# Mutating a minibinder against a muconolactone isomerase domain

The surface covered by this binder consisted of a helical stretch of the target, the loops beside it and a small part of a strand, with nonpolar side chains lying among charged and polar ones. The target was a muconolactone isomerase domain-containing protein from Hymenobacter, and the binder was a helical miniprotein of 91 residues. Nothing was measured in a laboratory: all structures and outcomes were computed.

Target sequence: MTLRLPEYFDEGFMALIPAHRTFVNQLMEEGAVEVYAISADRSRGWITMNGASSEEVRAVVELLPLYRYFRQVEIDELFLFDSTASRFPRISLN

Starting binder sequence: GMQGYLDRVSSIYLSAVRQIFRVLRRLGISNPEAQRRVRRISDRAKRALRRLKREVLRDRDLTPREIRAVVQYIDDSIEAFGWIDFMMENN

Structure prediction before any mutation:
């Protein structure tokens, strides 16, 4: 999934950031999210997700606490995904 | 317990956010005094969150999993002030 964030962050956006991170962190622990990244200028984001279908992935995306602030959300099915993090046991990361 | 710590983290964080946006509404983001006040509020909140983190790490009634969860929530809350700092610098 790719997304854009608003240019200005209001009080409501800021209030939800910790809850949003907690939700994403739990999804990462469960293996539903592989990558969560925000651009250095904080204008763009990327979330790489696992799901049984695009419908399941979209349902999870709509539960994200900050979803109502997302702009230009694009969900693409990946043919190929590879990362150095996926090559190491998660247990040793604690 | 763990929920008690999470509520305290939320209280510290949300109070600081409310104070920051009160300053911004009153003075405007480009005002140098607003920027000084926002930084002071942010720094105070971060120090309070770091003190709370040390308390959590010493709490023998919490499991390792509970400590990790609360510490992560604290660290994410501290990091969230980076969004405010970025906004102030690049208004």
């Amino acid at each position: 999934m790719t997304l854009r964030l608003p240019e200005y962050f209001d009080e409501g956006f800021m209030a939800l950031i910790p809850a949003h991170r907690t939700f994403v962190n739990q999804l990462m622990e469960e293996g539903a999210v592989e990558v969560y990244a925000i651009s250095a200028d904080r204008s763009r984001g990327w979330i790489t997700m696992n799901g049984a279908s695009s419908e399941e992935v979209r349902a999870v995306v709509e539960l994200l606490p900050l979803y109502r602030y997302f702009r230009q959300v694009e969900i693409d099915e990946l043919f190929l995904f590879d990362s150095t993090a996926s090559r190491f046991p998660r247990i040793s990361l604690n | 317990g763990m929920q008690g710590y999470l509520d305290r983290v939320s209280s510290i964080y949300l109070s600081a956010v409310r104070q920051i946006f009160r300053v911004l509404r009153r003075l405007g983001i480009s005002n140098p005094e607003a920027q000084r006040r926002v930084r002071r509020i942010s720094d105070r909140a971060k120090r309070a969150l770091r003190r709370l983190k040390r308390e959590v790490l010493r709490d023998r009634d919490l499991t390792p999993r509970e400590i990790r969860a609360v510490v992560q929530y604290i660290d994410d809350s501290i990091e969230a002030f980076g969004w405010i700092d970025f906004m102030m610098e690049n208004n």

From binder helix 1, Tyr13, Leu14, Val17, Phe21 and Arg25 met the target between Asp10 and Pro18. From helix 3, Tyr73, Asp76, Glu79, Ala80 and Ile84 lay along the target's helical surface, while Trp83 and Phe86 reached its loops. Each variant was made from, and compared with, the parent sequence, meaning the best design at that point.

## L14V+Y73L+F86W

The predicted effect of L14V+Y73L+F86W on affinity was detrimental. In helix 1, the shorter valine lost the contact that Leu14 had made with target Ala15. In helix 3, Leu73 still rested against target Pro18, and Trp86 kept target Asp41 and Arg42 while also reaching Phe9. That added contact did not ensure a better design, and no single mutation could be blamed. The parent sequence was kept.

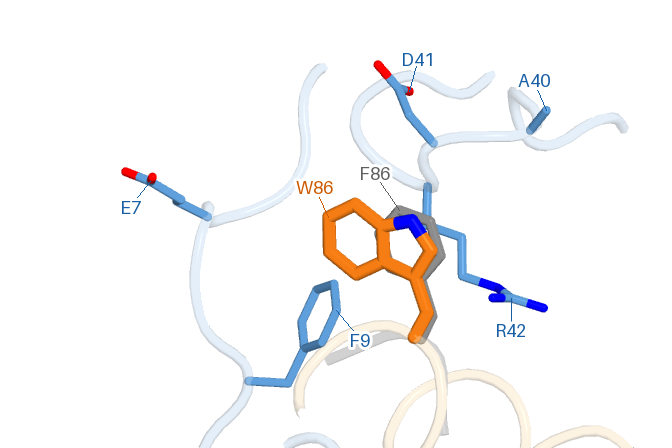
F86W beside target Phe9, Asp41 and Arg42, with the old side chain in gray, the new one in orange and target residues in blue. Here and below, any dashes link polar atoms that lie close in one sampled model; the text goes by what most predictions agree on, which may be fewer bonds.

## Y13I+R25K+A80M

With Y13I+R25K+A80M, predicted affinity for the target worsened greatly. In the parent sequence, Tyr13 hydrogen-bonded to the backbone of target Met14 and lay against Met14, Ala15 and Pro18. Binder Arg25 formed a salt bridge with target Glu11, and Ala80 sat against target Ile17.

The variant could not be placed reliably on the target and was discarded. Isoleucine lacks tyrosine's ring and hydroxyl, and methionine needs more room than alanine, but these remained only possible causes.

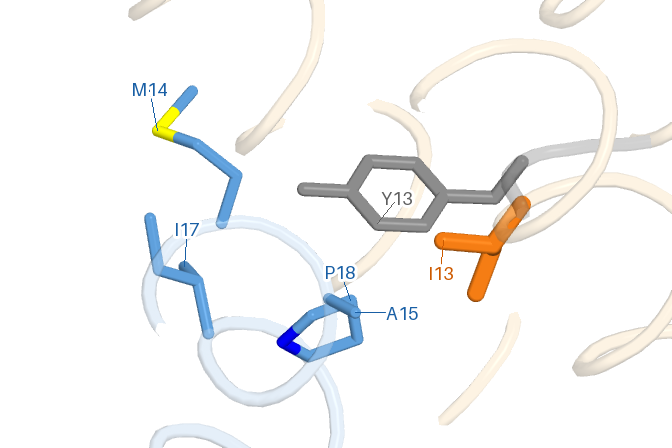
Y13I beside target Met14, Ala15, Ile17 and Pro18.

## R58N

Relative to the parent sequence, R58N was predicted to bind about equally well. Neither arginine nor asparagine at this helix 2 position made lasting contact with the target, which probably explained why the lost charge mattered little. Arg58 was retained.

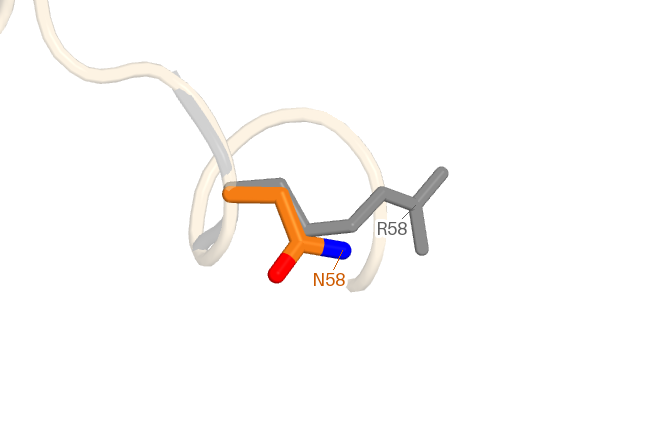
R58N, with no target residue near enough to be drawn.

## L14M

Within the binder, the L14M mutation left computed affinity essentially unaltered. Methionine lay against target Ala15 as leucine had, although binder Tyr13 lost its own contact with that alanine. One sizeable nonpolar side chain apparently served as well as the other, and the mutation was not adopted.

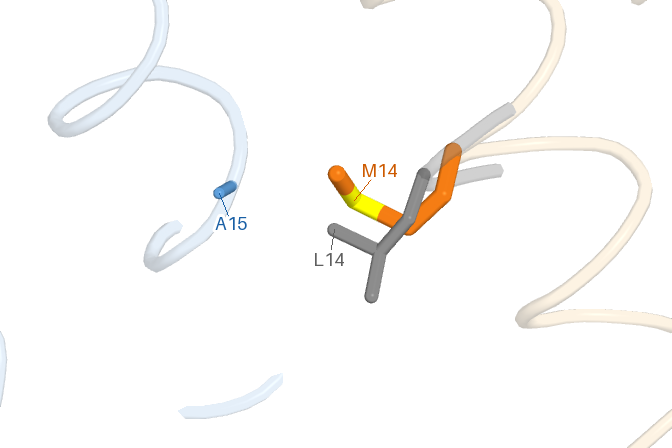
L14M beside target Ala15.

## R60P

R60P could be regarded as neutral for predicted binding. Position 60 lay in a binder loop, where neither residue engaged the target. Proline restricts the backbone, but this loop seemed to tolerate it. The parent sequence remained as it was.

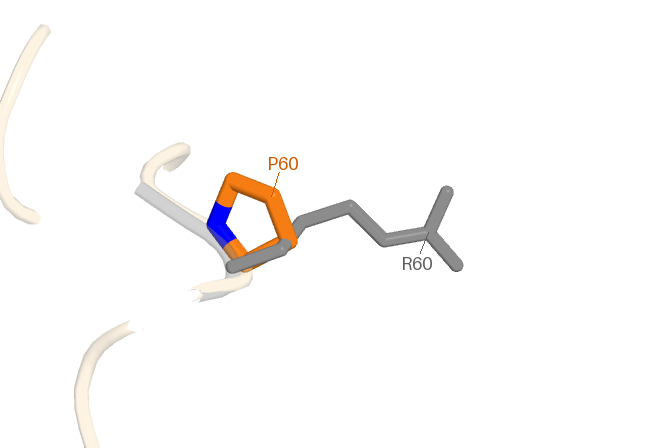
R60P, with no target residue close enough to appear.

## D76N

The modelled effect of D76N on affinity was beneficial. In helix 3, Asp76 had lain against target Arg21, formed a salt bridge with it and hydrogen-bonded to target Asn25. Asn76 gave up the salt bridge, kept the other interactions and added a hydrogen bond to target Thr22. An amide can both donate and accept hydrogen bonds, which may have suited this polar patch better than a carboxylate that only accepts them.

Nearby, binder Gln72 now met target Asn25, and binder Ser77 and Ala80 met target Pro18, although Val17 in helix 1 lost touch with target Met14. This suggested a closer seating of helix 3. D76N became part of the parent sequence.

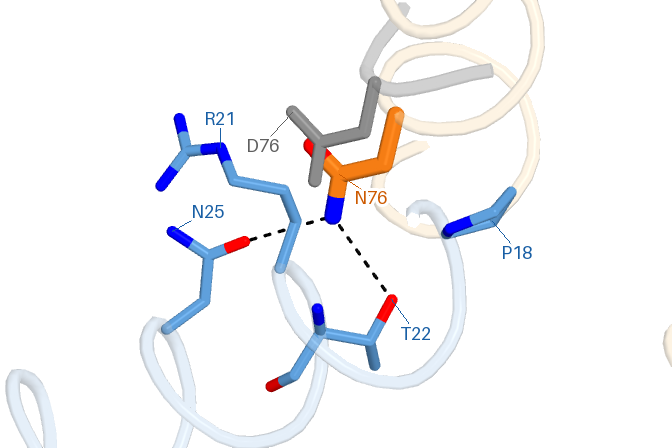
D76N among target Pro18, Arg21, Thr22 and Asn25.

## S77A+W83Y+F86L

After S77A+W83Y+F86L, all in helix 3, expected affinity for the target fell. Trp83 had contacted target Leu5, Phe9, Phe13, Met14, Ile17, Ile38 and Arg42, a largely hydrophobic pocket. The smaller tyrosine no longer reached Leu5 or Ile38. Ala77 and Leu86 kept their predecessors' partners, while binder Ala80 lost target Pro18.

Gains elsewhere, including a hydrogen bond from the binder's Gly82 backbone to target Arg42, did not compensate. Poorer filling of the pocket was plausible but could not be separated from the other mutations. None was kept.

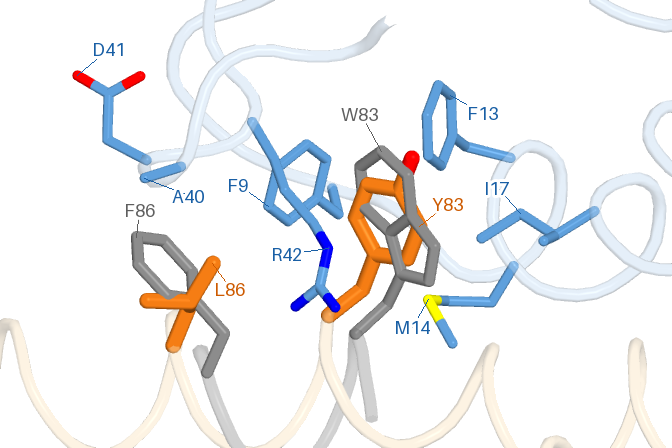
W83Y+F86L with target Phe9, Phe13, Met14, Ile17, Asp41 and Arg42.

## F86Q

Compared with the parent sequence, F86Q was predicted to bind less well. Phe86 had rested on Asp41 and Arg42 in a target loop. Glutamine hydrogen-bonded to Arg42 and still lay against it, but lost Asp41. Charged residues also offer carbon-rich surfaces, and covering these with a ring was probably worth more than a hydrogen bond made in competition with water. Phe86 stayed.

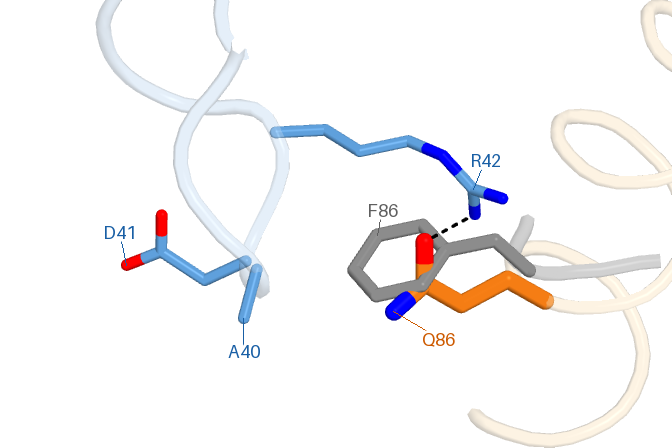
F86Q beside target Ala40, Asp41 and Arg42.

## F86L

On its own, the F86L mutation decreased the binder's computed affinity. Leucine still touched target Asp41 and Arg42, the binder's Gly82 backbone gained a hydrogen bond to Arg42, and binder Val17 regained target Met14. The contacts therefore did not explain the loss. Taken with the glutamine result, it suggested that phenylalanine's flat ring mattered beyond simple hydrophobicity. The variant was set aside.

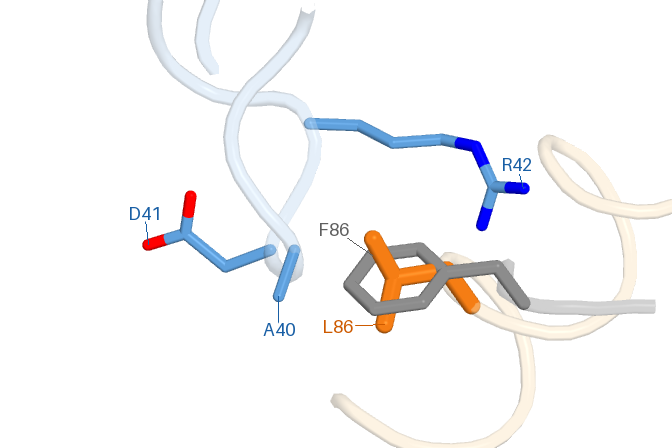
F86L beside target Ala40, Asp41 and Arg42.

## V17A+Y73K+A80I

V17A+Y73K+A80I amounted to a large downgrade in predicted binding. Beforehand, Val17 had only grazed the target, Tyr73 had covered target Pro18 and Thr22, and Ala80 had fitted against target Ile17 and Pro18. No trustworthy arrangement of the new complex emerged. A branched isoleucine might have crowded position 80, or lysine might have replaced the ring at 73 poorly, but the effects could not be separated. All three mutations were dropped.

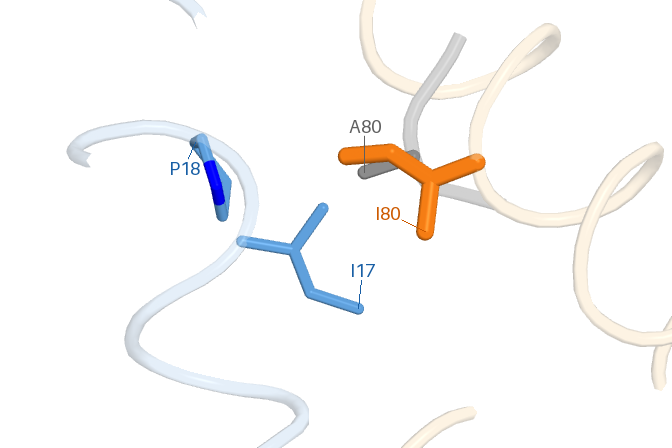
A80I beside target Ile17 and Pro18.

## F21D+E79K+I84M

The expected effect of F21D+E79K+I84M on affinity was strongly detrimental. In helix 1, Phe21 had covered target Asp10, Glu11 and Met14, whereas Asp21 touched only Glu11, bringing negative charges together. In helix 3, Lys79 replaced a salt bridge to target Arg21 with a close pairing of positive charges.

Met84 preserved the contact with target Met14, but binder Trp83 lost both that residue and Leu5. Repulsion at two sites was a reasonable explanation, though neither was tested alone. The parent sequence was retained.

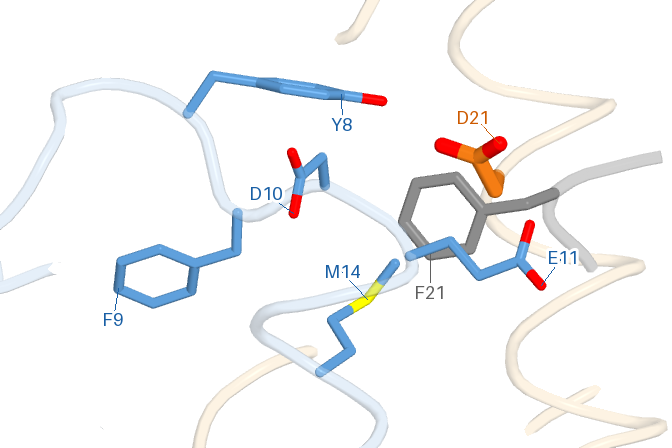
F21D near target Phe9, Asp10, Glu11 and Met14.

## L14K+D61G+Y73F

With L14K+D61G+Y73F, modelled affinity for the target improved. Phe73 covered target Pro18 and Thr22 as tyrosine had, so that packing did not require the hydroxyl. Lys14 only brushed target Ala15, where leucine had made firmer contact, and loop position 61 had no steady partner on the target before or after.

Elsewhere, binder Val17 and Met87 came against target Met14. Better burial of this methionine may have helped, but no individual mutation could be credited. All three joined D76N in the parent sequence.

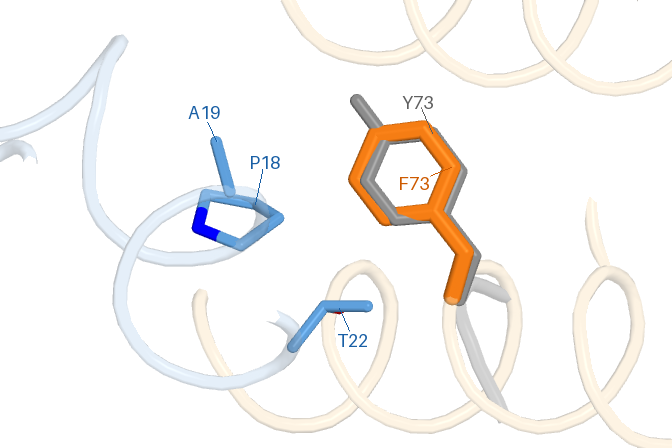
Y73F beside target Pro18, Ala19 and Thr22.

## A69K

Relative to the new parent sequence, A69K was expected to bind about the same. Although it lay in helix 3, position 69 made no persistent target contact as either alanine or lysine, so the added charge apparently had no partner there. Ala69 was kept.

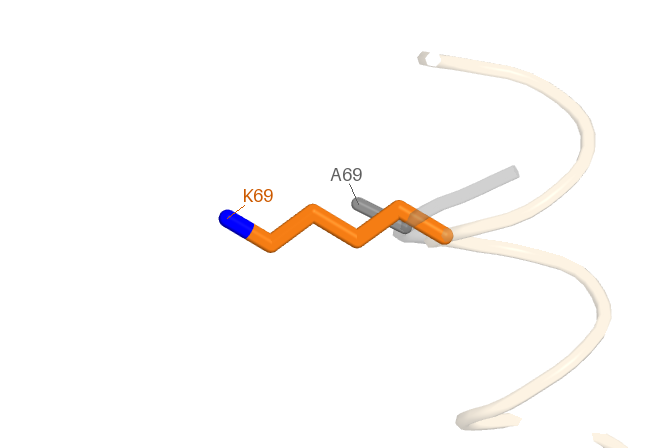
A69K, with no target residue within drawing distance.

## R25N+F73L+S77A

Within the binder, R25N+F73L+S77A sharply decreased predicted affinity. The short, neutral Asn25 lost the salt bridge that arginine had made with target Glu11. Leu73 kept target Pro18 but lost Thr22, while Ala77 still touched Pro18. Binder Asn76 also lost its hydrogen bond to the target's Asn25, and binder Met87 moved from target Met14 to Phe9. Weakening both helices together may have accounted for the size of the decline. The variant was rejected.

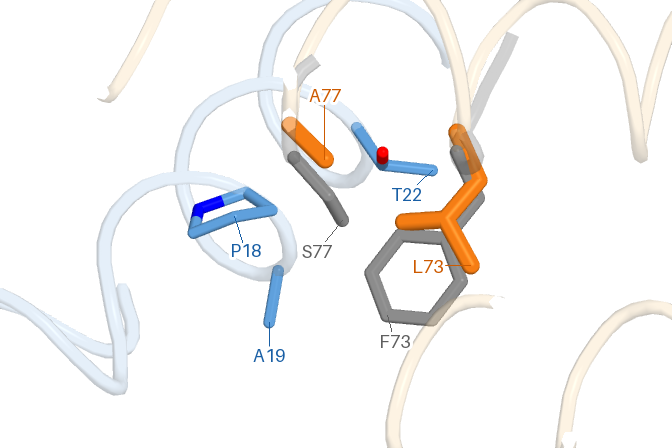
F73L+S77A beside target Pro18, Ala19 and Thr22.

## W83R

W83R represented a severe downgrade in computed binding. Tryptophan had occupied the target pocket lined by Leu5, Phe9, Phe13, Met14, Ile17 and Ile38, whereas arginine made no stable target contact. Binder Ala80 also lost target Ile17 and Pro18, and binder Val17 lost target Met14.

New interactions, such as a hydrogen bond from binder Gln72 to target Glu29, did not make up the difference. Burying a charge among nonpolar groups is costly, which probably kept arginine out of the pocket. Trp83 was retained.

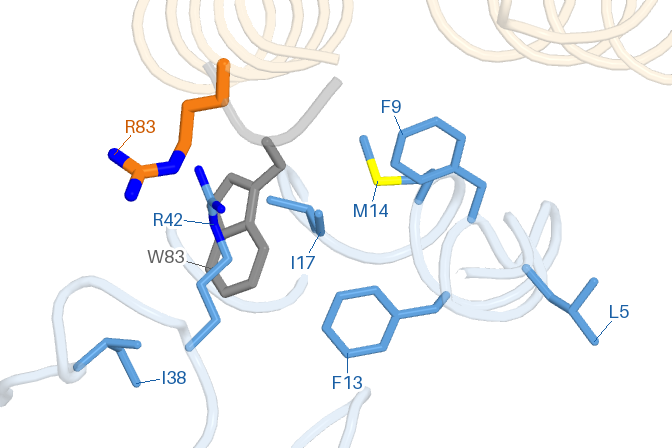
W83R with target Leu5, Phe9, Phe13, Met14, Ile17, Ile38 and Arg42.

## R60P in the current parent sequence

When R60P was tried again, no appreciable effect on affinity was predicted. The loop residue still had no lasting contact with the target, whether arginine or proline, and the mutation was not carried forward.

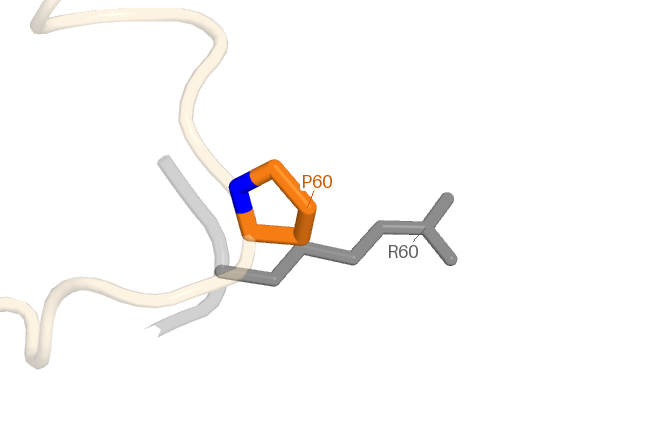
R60P, with no target residue near enough to be shown.

## R65Y

With R65Y, expected affinity for the target was roughly maintained. This position, early in helix 3, engaged the target with neither side chain, so the new ring presumably had nothing there to cover. Arg65 stayed.

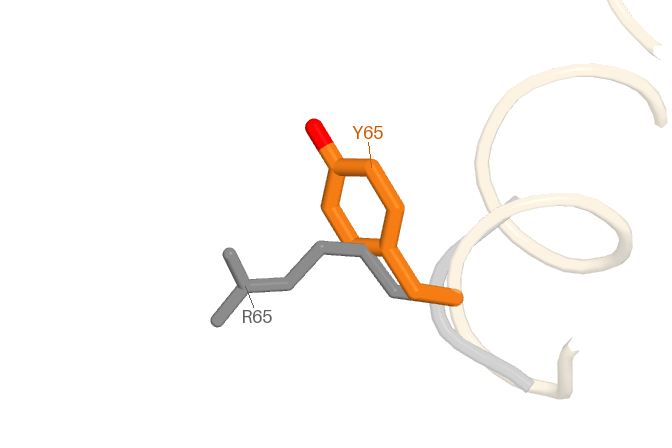
R65Y, with no target residue close enough to be drawn.

## E79D

Compared with the parent sequence, E79D was predicted to bind similarly. By this stage Glu79 only skimmed target Arg21, and the shorter aspartate formed a salt bridge with it. The cost of stripping water from both charges may have offset their attraction. The mutation was not adopted.

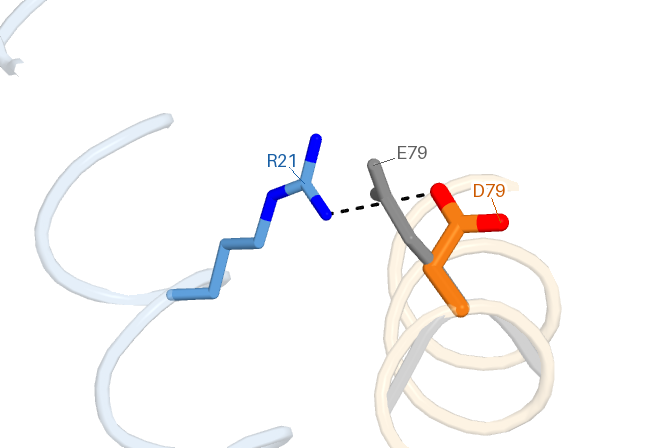
E79D beside target Arg21.

## The design carrying L14K+D61G+Y73F+D76N

The best design overall carried L14K+D61G+Y73F+D76N. It was predicted to bind far better than the starting sequence, and its interface was modelled with confidence.

Final binder sequence: GMQGYLDRVSSIYKSAVRQIFRVLRRLGISNPEAQRRVRRISDRAKRALRRLKREVLRDRGLTPREIRAVVQFIDNSIEAFGWIDFMMENN

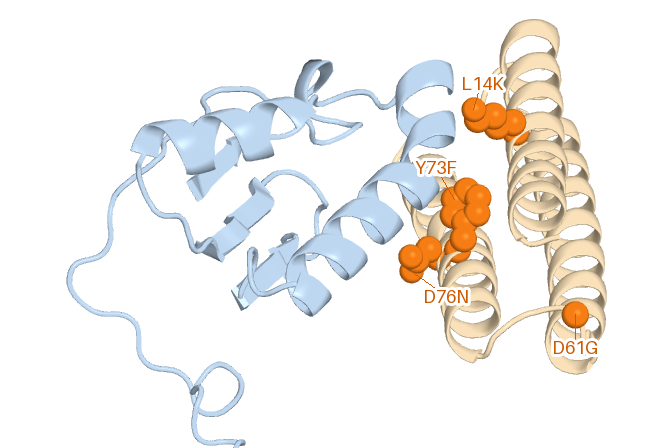
The whole final complex, with the target in pale blue, the binder in pale orange and side chains that differ from the start as orange spheres.

## What the target asked of a binder

The predictions favored tryptophan at binder position 83, filling the target's hydrophobic pocket, and phenylalanine at 86, against target Asp41 and Arg42. At 76 they preferred asparagine to aspartate, with hydrogen bonds to target Thr22 and Asn25. Each of these preferences was supported by a single mutation.

Combined mutations gave less direct support for an aromatic ring at 73 over target Pro18 and Thr22, a small residue at 80, tyrosine at 13, phenylalanine at 21 and arginine at 25 opposite target Glu11. In the best design, binder Tyr13, Val17, Phe21, Trp83, Ile84 and Met87 surrounded target Met14. The substitutions tried at 58, 60, 65 and 69, outside the interface, made little difference.

The predictions disfavored arginine in the tryptophan pocket and glutamine or leucine at 86. They also went against variants that placed like charges beside target Glu11 and Arg21, enlarged binder Ala80 or traded interface rings for aliphatic side chains.